# Side-chain swaps in a nanobody against a nucleotidyl transferase domain protein

The starting design is a nanobody (VHH) modelled against a polymerase nucleotidyl transferase domain-containing protein, where it lies across a helix and a neighbouring strand.

Target sequence: MKEINNIIKEFKVEVRELYGTRLKNIILYGSYARGEATDDSDIDMAVVLEGDISPGREIDRMIDIITKMNLKHNILISIYPVSEIDYLTLKSPLLMNVRKEGVPT

Starting nanobody: QVQLVESGGGLVQAGGSLRLSCAASGRTSSIYNMGWFRRAPGKEREFVATIRWRGGSPFYTDSVKGRFTISRDHAKNTVSLQMNSLRPEDTAVYYCAALMVTIGGGFSLTYRYWGQGTRVTVSA

Folding the sequences together gives this model.
């Protein structure tokens, strides 16, 4: 994933600045993690946060970062904010796939 | 489901103006941003402009700054792109897209819904 590695590092720096130690991991999943991405593919990332989350609030906090990165790099970032506890324990189909195929960044 | 319908494309001379419109219908309460993209023949899709649905903060790719203006009418669930000082390089099919939380995939934020496109041709 040479073309997106620097983009992901830049995104992680921005999200780390926003969340500090609450940011536990960013997990790349989906077609980029499977090596099946095309030019039109989203960059799918789970943003794993310590403590309770409200998905709407976390999206509101990150949406300007996502927007600027999308425009700067001509990409489509898709995020899934999730608590660390849920990431480790929930048996949803999405989270099971993220745990199985996801690539820590 | 959300449906997006673009309009306002056409043929215009270089230096001219066009106004594109995108009407959103369906379950629009989950929309975070509306955006305009374009694809010229043989080129990759280019992100053009986006606006936050609440608060109305606009963002633009560098090649259109100062020439294009994105705006929204929240009451009508529409977003518009005013395109001034058009150049032949702006020739493309323009697509509207909605950045929203997908209900069926958990709480992921993605550009799930796209319009069919409206063609803009800028002649020299």
């Amino acid at each position: 994933m040479k073309e997106i590695n620097n983009i992901i590092k830049e995104f992680k720096v921005e999200v780390r600045e926003l969340y500090g130690t609450r940011l536990k991991n960013i997990i790349l999943y989906g077609s980029y993690a499977r090596g099946e991405a095309t030019d039109d593919s989203d960059i799918d990332m789970a943003v794993v946060l310590e403590g309770d989350i409200s998905p709407g609030r976390e999206i509101d906090r990150m949406i300007d970062i996502i927007t600027k990165m999308n425009l700067k790099h001509n990409i489509l970032i898709s995020i899934y904010p999730v608590s660390e506890i849920d990431y480790l324990t929930l048996k949803s189909p999405l989270l099971m796939n993220v745990r199985k195929e996801g690539v820590p960044t | 489901q959300v449906q997006l319908v673009e309009s306002g494309g056409g043929l215009v001379q270089a230096g001219g103006s066009l106004r594109l419109s995108c009407a959103a219908s369906g379950r629009t309460s989950s929309i975070y941003n509306m955006g305009w993209f374009r694809r010229a023949p043989g080129k990759e899709r280019e992100f053009v402009a986006t606006i936050r649905w609440r608060g109305g903060s606009p963002f633009y790719t560098d090649s259109v700054k100062g020439r294009f203006t994105i705006s929204r009418d929240h009451a009508k669930n529409t977003v518009s792109l005013q395109m001034n000082s058009l150049r032949p390089e702006d020739t493309a099919v323009y697509y509207c897209a909605a950045l929203m939380v997908t209900i069926g995939g958990g709480f992921s934020l993605t550009y799930r819904y796209w319009g069919q496109g409206t063609r803009v041709t800028v002649s020299a």

Numbering runs sequentially along each chain, without an antibody scheme. The structures and all effects on binding are computed predictions, presumably reasonable but never measured.

The binder's CDR1 and CDR2 loops cover the target helix from I59 to L71, while CDR3 pairs with the target strand at I79. Framework residues F37, R45 and W114 surround target L76, and the binder's R39 and R45 form salt bridges with target D40. Each mutant is compared with the parent sequence, the best design so far.

## V101T and F107R

With V101T and F107R, interaction with the target is predicted to be disfavoured. In CDR3, T101 gains closer contact with target I59, but R107 leaves target P55 for Y80 and L94. Binder N33 also loses its hydrogen bond to target T67. Uncovering the nonpolar proline may contribute, though neither swap is tested alone.

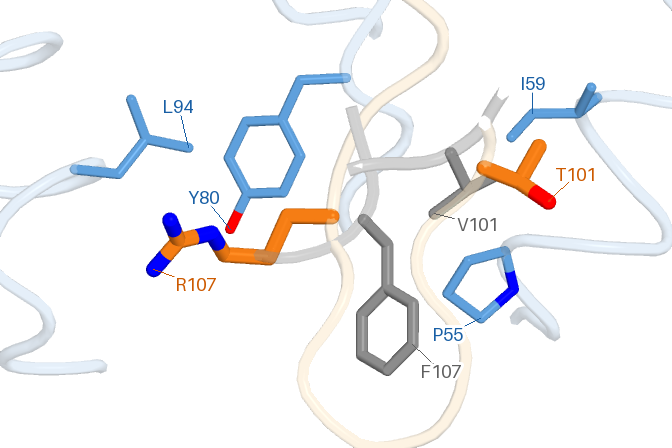
F107R and V101T near target P55, I59, Y80 and L94, with old side chains gray, new ones orange and target residues blue. The close-ups each come from a single predicted structure, whose polar contacts are dashed; the description keeps to bonds found in a majority of the models.

## R52N

In the R52N mutant, the binder's predicted hold on the target is weaker. R52 in CDR2 lies against target I63 and forms a salt bridge with D64. The shorter, neutral asparagine makes no lasting contact, suggesting that reach and charge both help.

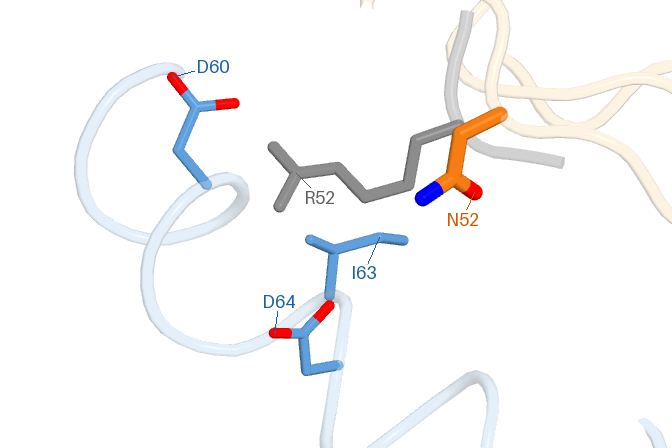
R52N beside target D60, I63 and D64.

## R52N and L99A

With R52N and L99A, the modelled complex seems about as tightly bound, and the parent sequence stays. Alanine gives up binder L99's slight contact with target I63, the pose shifts, and N52 hydrogen-bonds to target D64. Binder F107 gains target I59 and M62, while R39 loses its bridge to target D40. A smaller residue 99 may permit a repositioning that offsets the missing arginine.

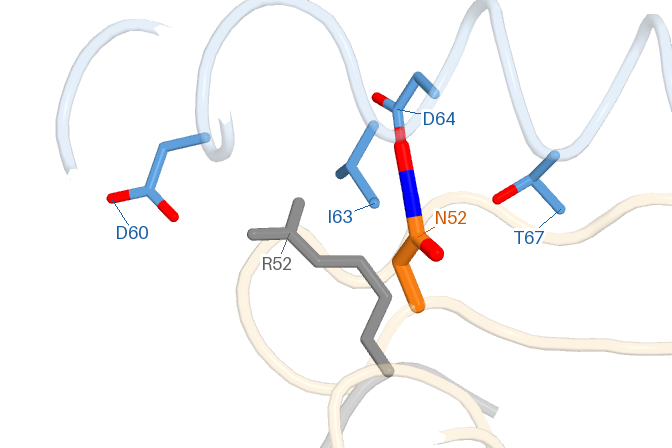
R52N among target D60, I63, D64 and T67.

## S108L

Under S108L, binding is expected to be disfavoured. The CDR3 serine rests against target Y80, whereas leucine only grazes that area. Its neighbour L109 loses a backbone hydrogen bond to target S78, so the extra bulk may disturb the fit along the strand.

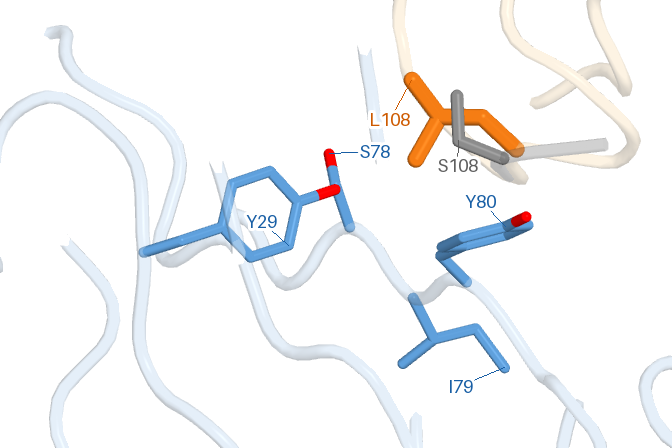
S108L near target Y29, S78, I79 and Y80.

## T102S, S108L and Y111K

In the T102S, S108L and Y111K mutant, the computed hold is far weaker. The binder adopts a different pose, with L108 contacting target I59, I63 and I66 and pairing with the backbone of I79, much as binder L109 does in the parent sequence. K111 retains little of the tyrosine's contact with target L76, and residue 102 has no stable partner before or after. Both a displaced CDR3 and the lost aromatic ring could contribute.

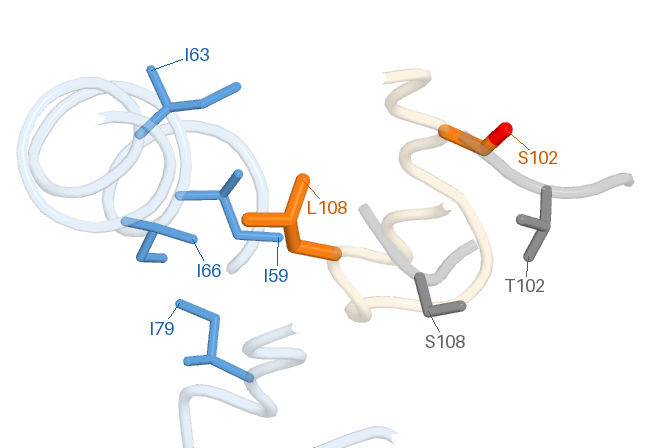
S108L and T102S with target I59, I63, I66 and I79, the old binder superimposed on the new pose.

## S108T

With S108T, the modelled complex seems more tightly bound, and this becomes the parent sequence. Threonine trades serine's contact with target Y80 for glancing ones with Y29, I79, Y80 and L94. These do not explain the gain, although a small β-branched residue may favour the extended backbone needed for strand pairing.

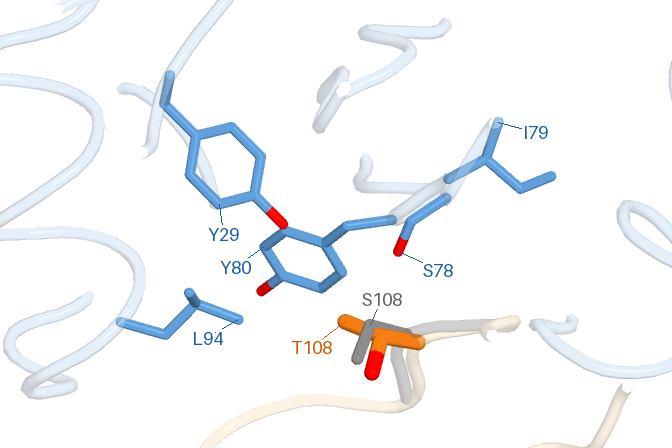
S108T among target Y29, S78, I79, Y80 and L94.

## L99W and L109E

Under L99W and L109E, interaction is predicted to be strongly disfavoured, and no reliable pose emerges. Binder L109 normally sits against target I59 and I79, where burying a glutamate would be costly. Tryptophan at 99 may also crowd target I63, which leucine only skims.

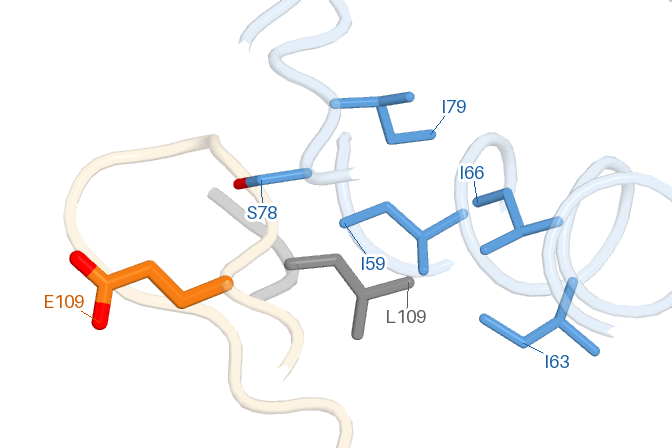
L109E with target I59, I63, I66, S78 and I79.

## S57K and F107Y

In the S57K and F107Y mutant, the predicted hold is stronger, and both swaps carry forward. Binder S57 has no stable partner, but lysine reaches target D64 to form a salt bridge, despite the target's positive K68 nearby. Y107 keeps the contact with target P55. The new charge pair is a plausible cause, though it is not isolated.

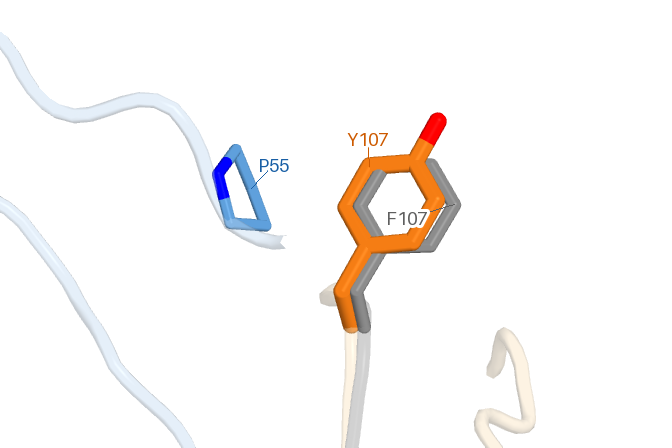
F107Y beside target P55.

## Y32H and L99R

With Y32H and L99R, the computed complex seems far more loosely bound, and its arrangement is uncertain. In the parent sequence, Y32 covers target I59 and L99 brushes I63. A more polar ring and a charged side chain probably suit these isoleucines poorly.

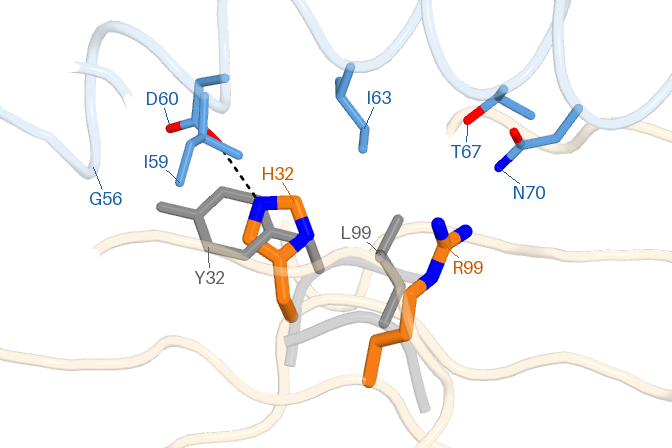
Y32H and L99R with target helix residues including I59, D60, I63 and T67.

## V101I, L109K and Y111K

Under V101I, L109K and Y111K, binding is expected to be heavily disfavoured, with no dependable pose. The first swap is conservative, at a position that skims target I59. The lysines seem likelier causes, replacing binder side chains that cover the target's nonpolar I59, I79 and L76.

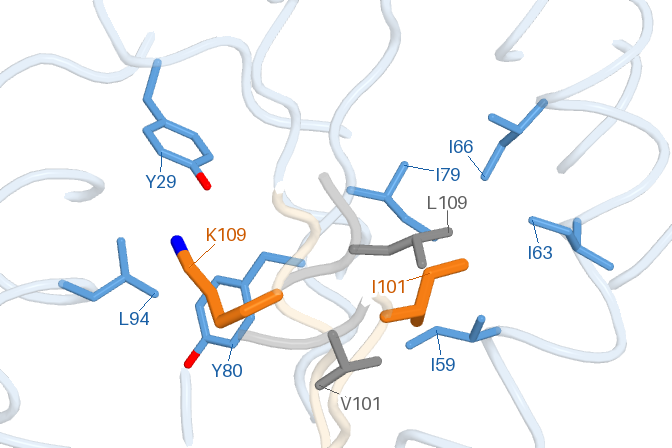
L109K and V101I laid onto the parent's pose, near target I59, I63, I66 and I79.

## Y32R, F59V and Y107H

In the Y32R, F59V and Y107H mutant, the predicted hold is much weaker, and the binder cannot be placed reliably. The swaps replace Y32 on target I59, F59 on target T67, K68 and L71, and Y107 on target P55. Losing so much nonpolar coverage at once may explain the result.

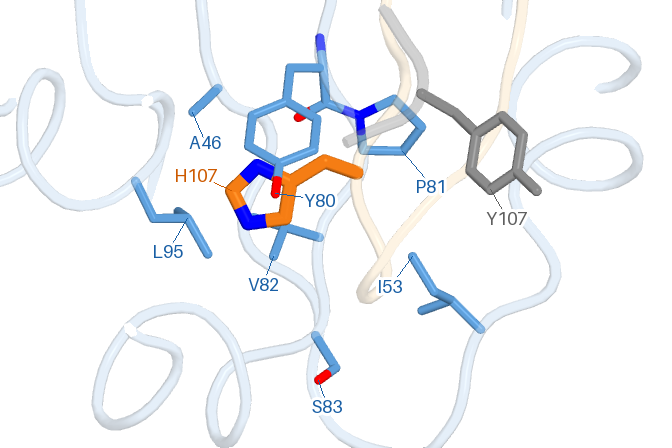
Y107H laid onto the parent's pose, with target residues including I53, Y80, P81 and V82.

## G106Y and T108Y

With G106Y and T108Y, the modelled complex seems far looser. Where the smaller residues make only light contact, binder Y106 meets target L94, and Y108 lies against target S78 and hydrogen-bonds to target D44. Binder R45, however, loses contact with target L76. The large rings may strain CDR3 at a cost that their new contacts cannot repay.

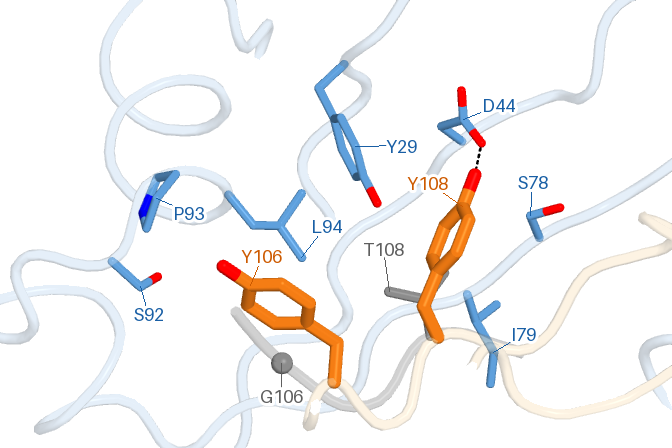
T108Y and G106Y with target residues including D44, S78 and L94.

## G55S, Y107P and T108S

Under G55S, Y107P and T108S, predicted interaction is strongly disfavoured. Binder residue 55 remains without a steady partner, P107 keeps target P55 and adds Y80, and S108 returns to Y80. Binder T110 loses a hydrogen bond to target S78. Undoing the helpful S108T swap probably contributes, but the contacts hardly explain so large a drop.

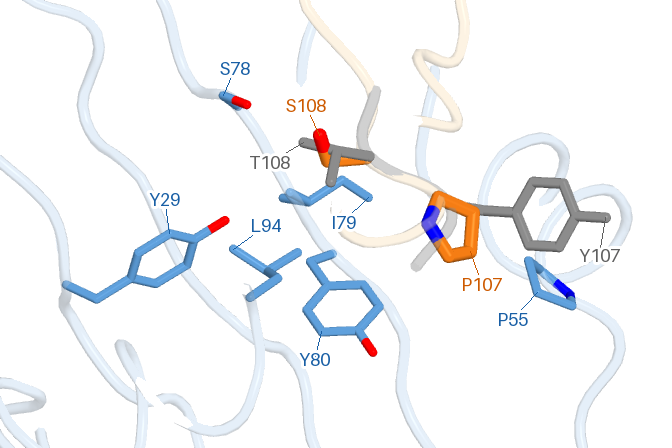
Y107P and T108S near target P55, S78, I79 and Y80.

## G55D, I103E and Y107P

In the G55D, I103E and Y107P mutant, the computed hold is stronger, and all three swaps enter the parent sequence. P107 again adds target Y80 to the contact with P55, this time with binder T108 retained, and may stiffen the loop usefully. Binder positions 55 and 103 make no lasting contact before or after, so any effect of their new charges is presumably indirect. No single swap can take the credit.

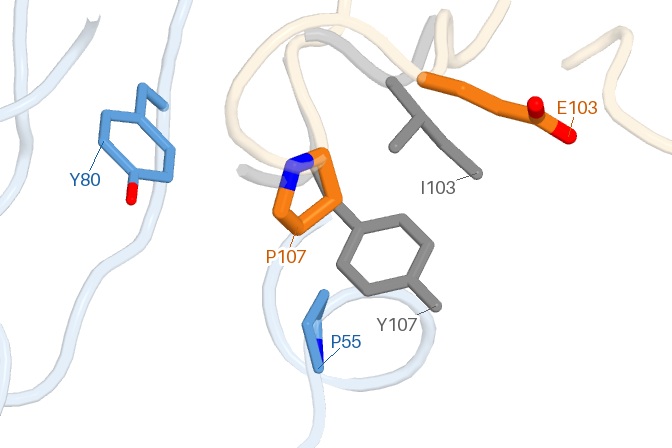
Y107P and I103E with target P55 and Y80.

## R52E and L109F

With R52E and L109F, the predicted complex seems far more loosely bound and has no trustworthy pose. Glutamate at binder position 52 would turn attraction to target D64 into repulsion. Phenylalanine may also fit poorly in leucine's place between target I59 and I79.

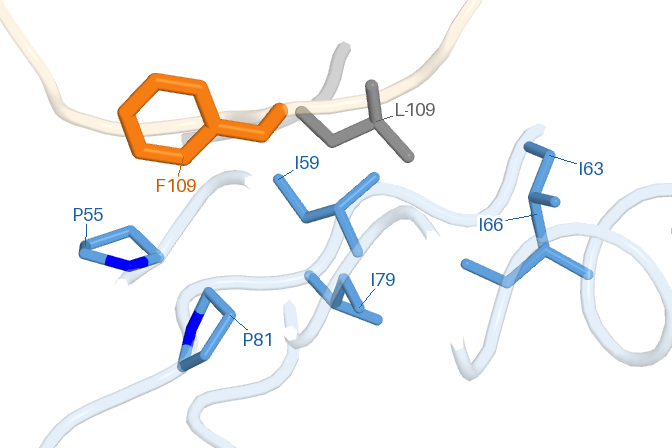
L109F with target residues including I59, I63, I66 and I79.

## R52N, L99A and P107Y

Under R52N, L99A and P107Y, interaction is expected to be strongly disfavoured. N52 loses the salt bridge to target D64, A99 loses faint contacts with target I63 and I66, and Y107 keeps target P55 but releases Y80. The first two swaps are roughly neutral in the starting design, where N52 hydrogen-bonds to D64. Here it only grazes D64, so that compensation may depend on the surrounding sequence.

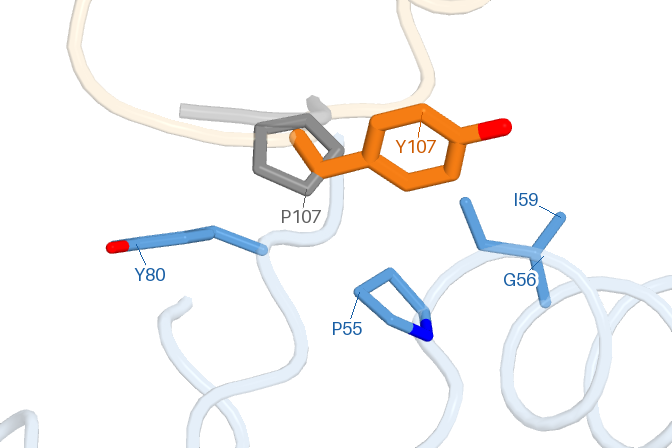
P107Y beside target P55, G56, I59 and Y80.

## The final design and what the target wants

The best design carries G55D, S57K, I103E, F107P and S108T, and is predicted to bind far better than the start, with a confidently modelled interface.

Final nanobody: QVQLVESGGGLVQAGGSLRLSCAASGRTSSIYNMGWFRRAPGKEREFVATIRWRDGKPFYTDSVKGRFTISRDHAKNTVSLQMNSLRPEDTAVYYCAALMVTEGGGPTLTYRYWGQGTRVTVSA

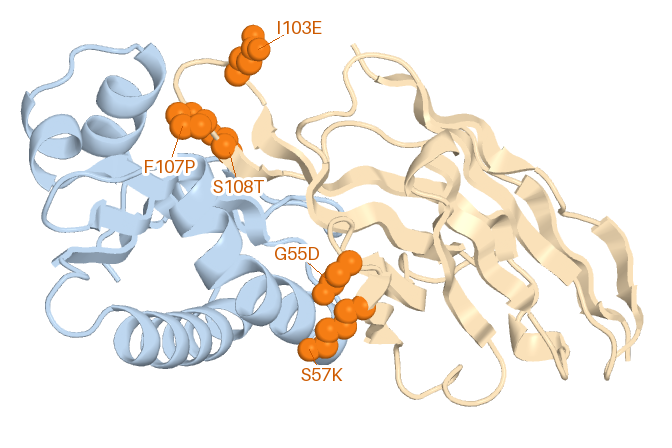
The final complex, with the target pale blue, the binder pale orange and side chains that differ from the start as orange spheres.

Along the target strand, the predictions favour leucine at binder position 109, covering target I59 and I79 while its backbone bonds to S78 and I79. Threonine is preferred at binder position 108 over serine or leucine. Position 107 appears to suit a ring against target P55, with proline in the best combination.

Along the helix, they favour positive binder residues facing the target's acids: R52 and K57 at D64, and R54 at D60. Binder aromatics cover the nonpolar surface, with Y32 on target I59 and I63, F47 and F59 on L71, and F37, Y111 and W114 around L76.

The predictions argue against bulk at binder position 108 and against removing R52's charge. Charges at binder positions 99, 109 and 111 also look worth avoiding, although that evidence comes only from combined swaps.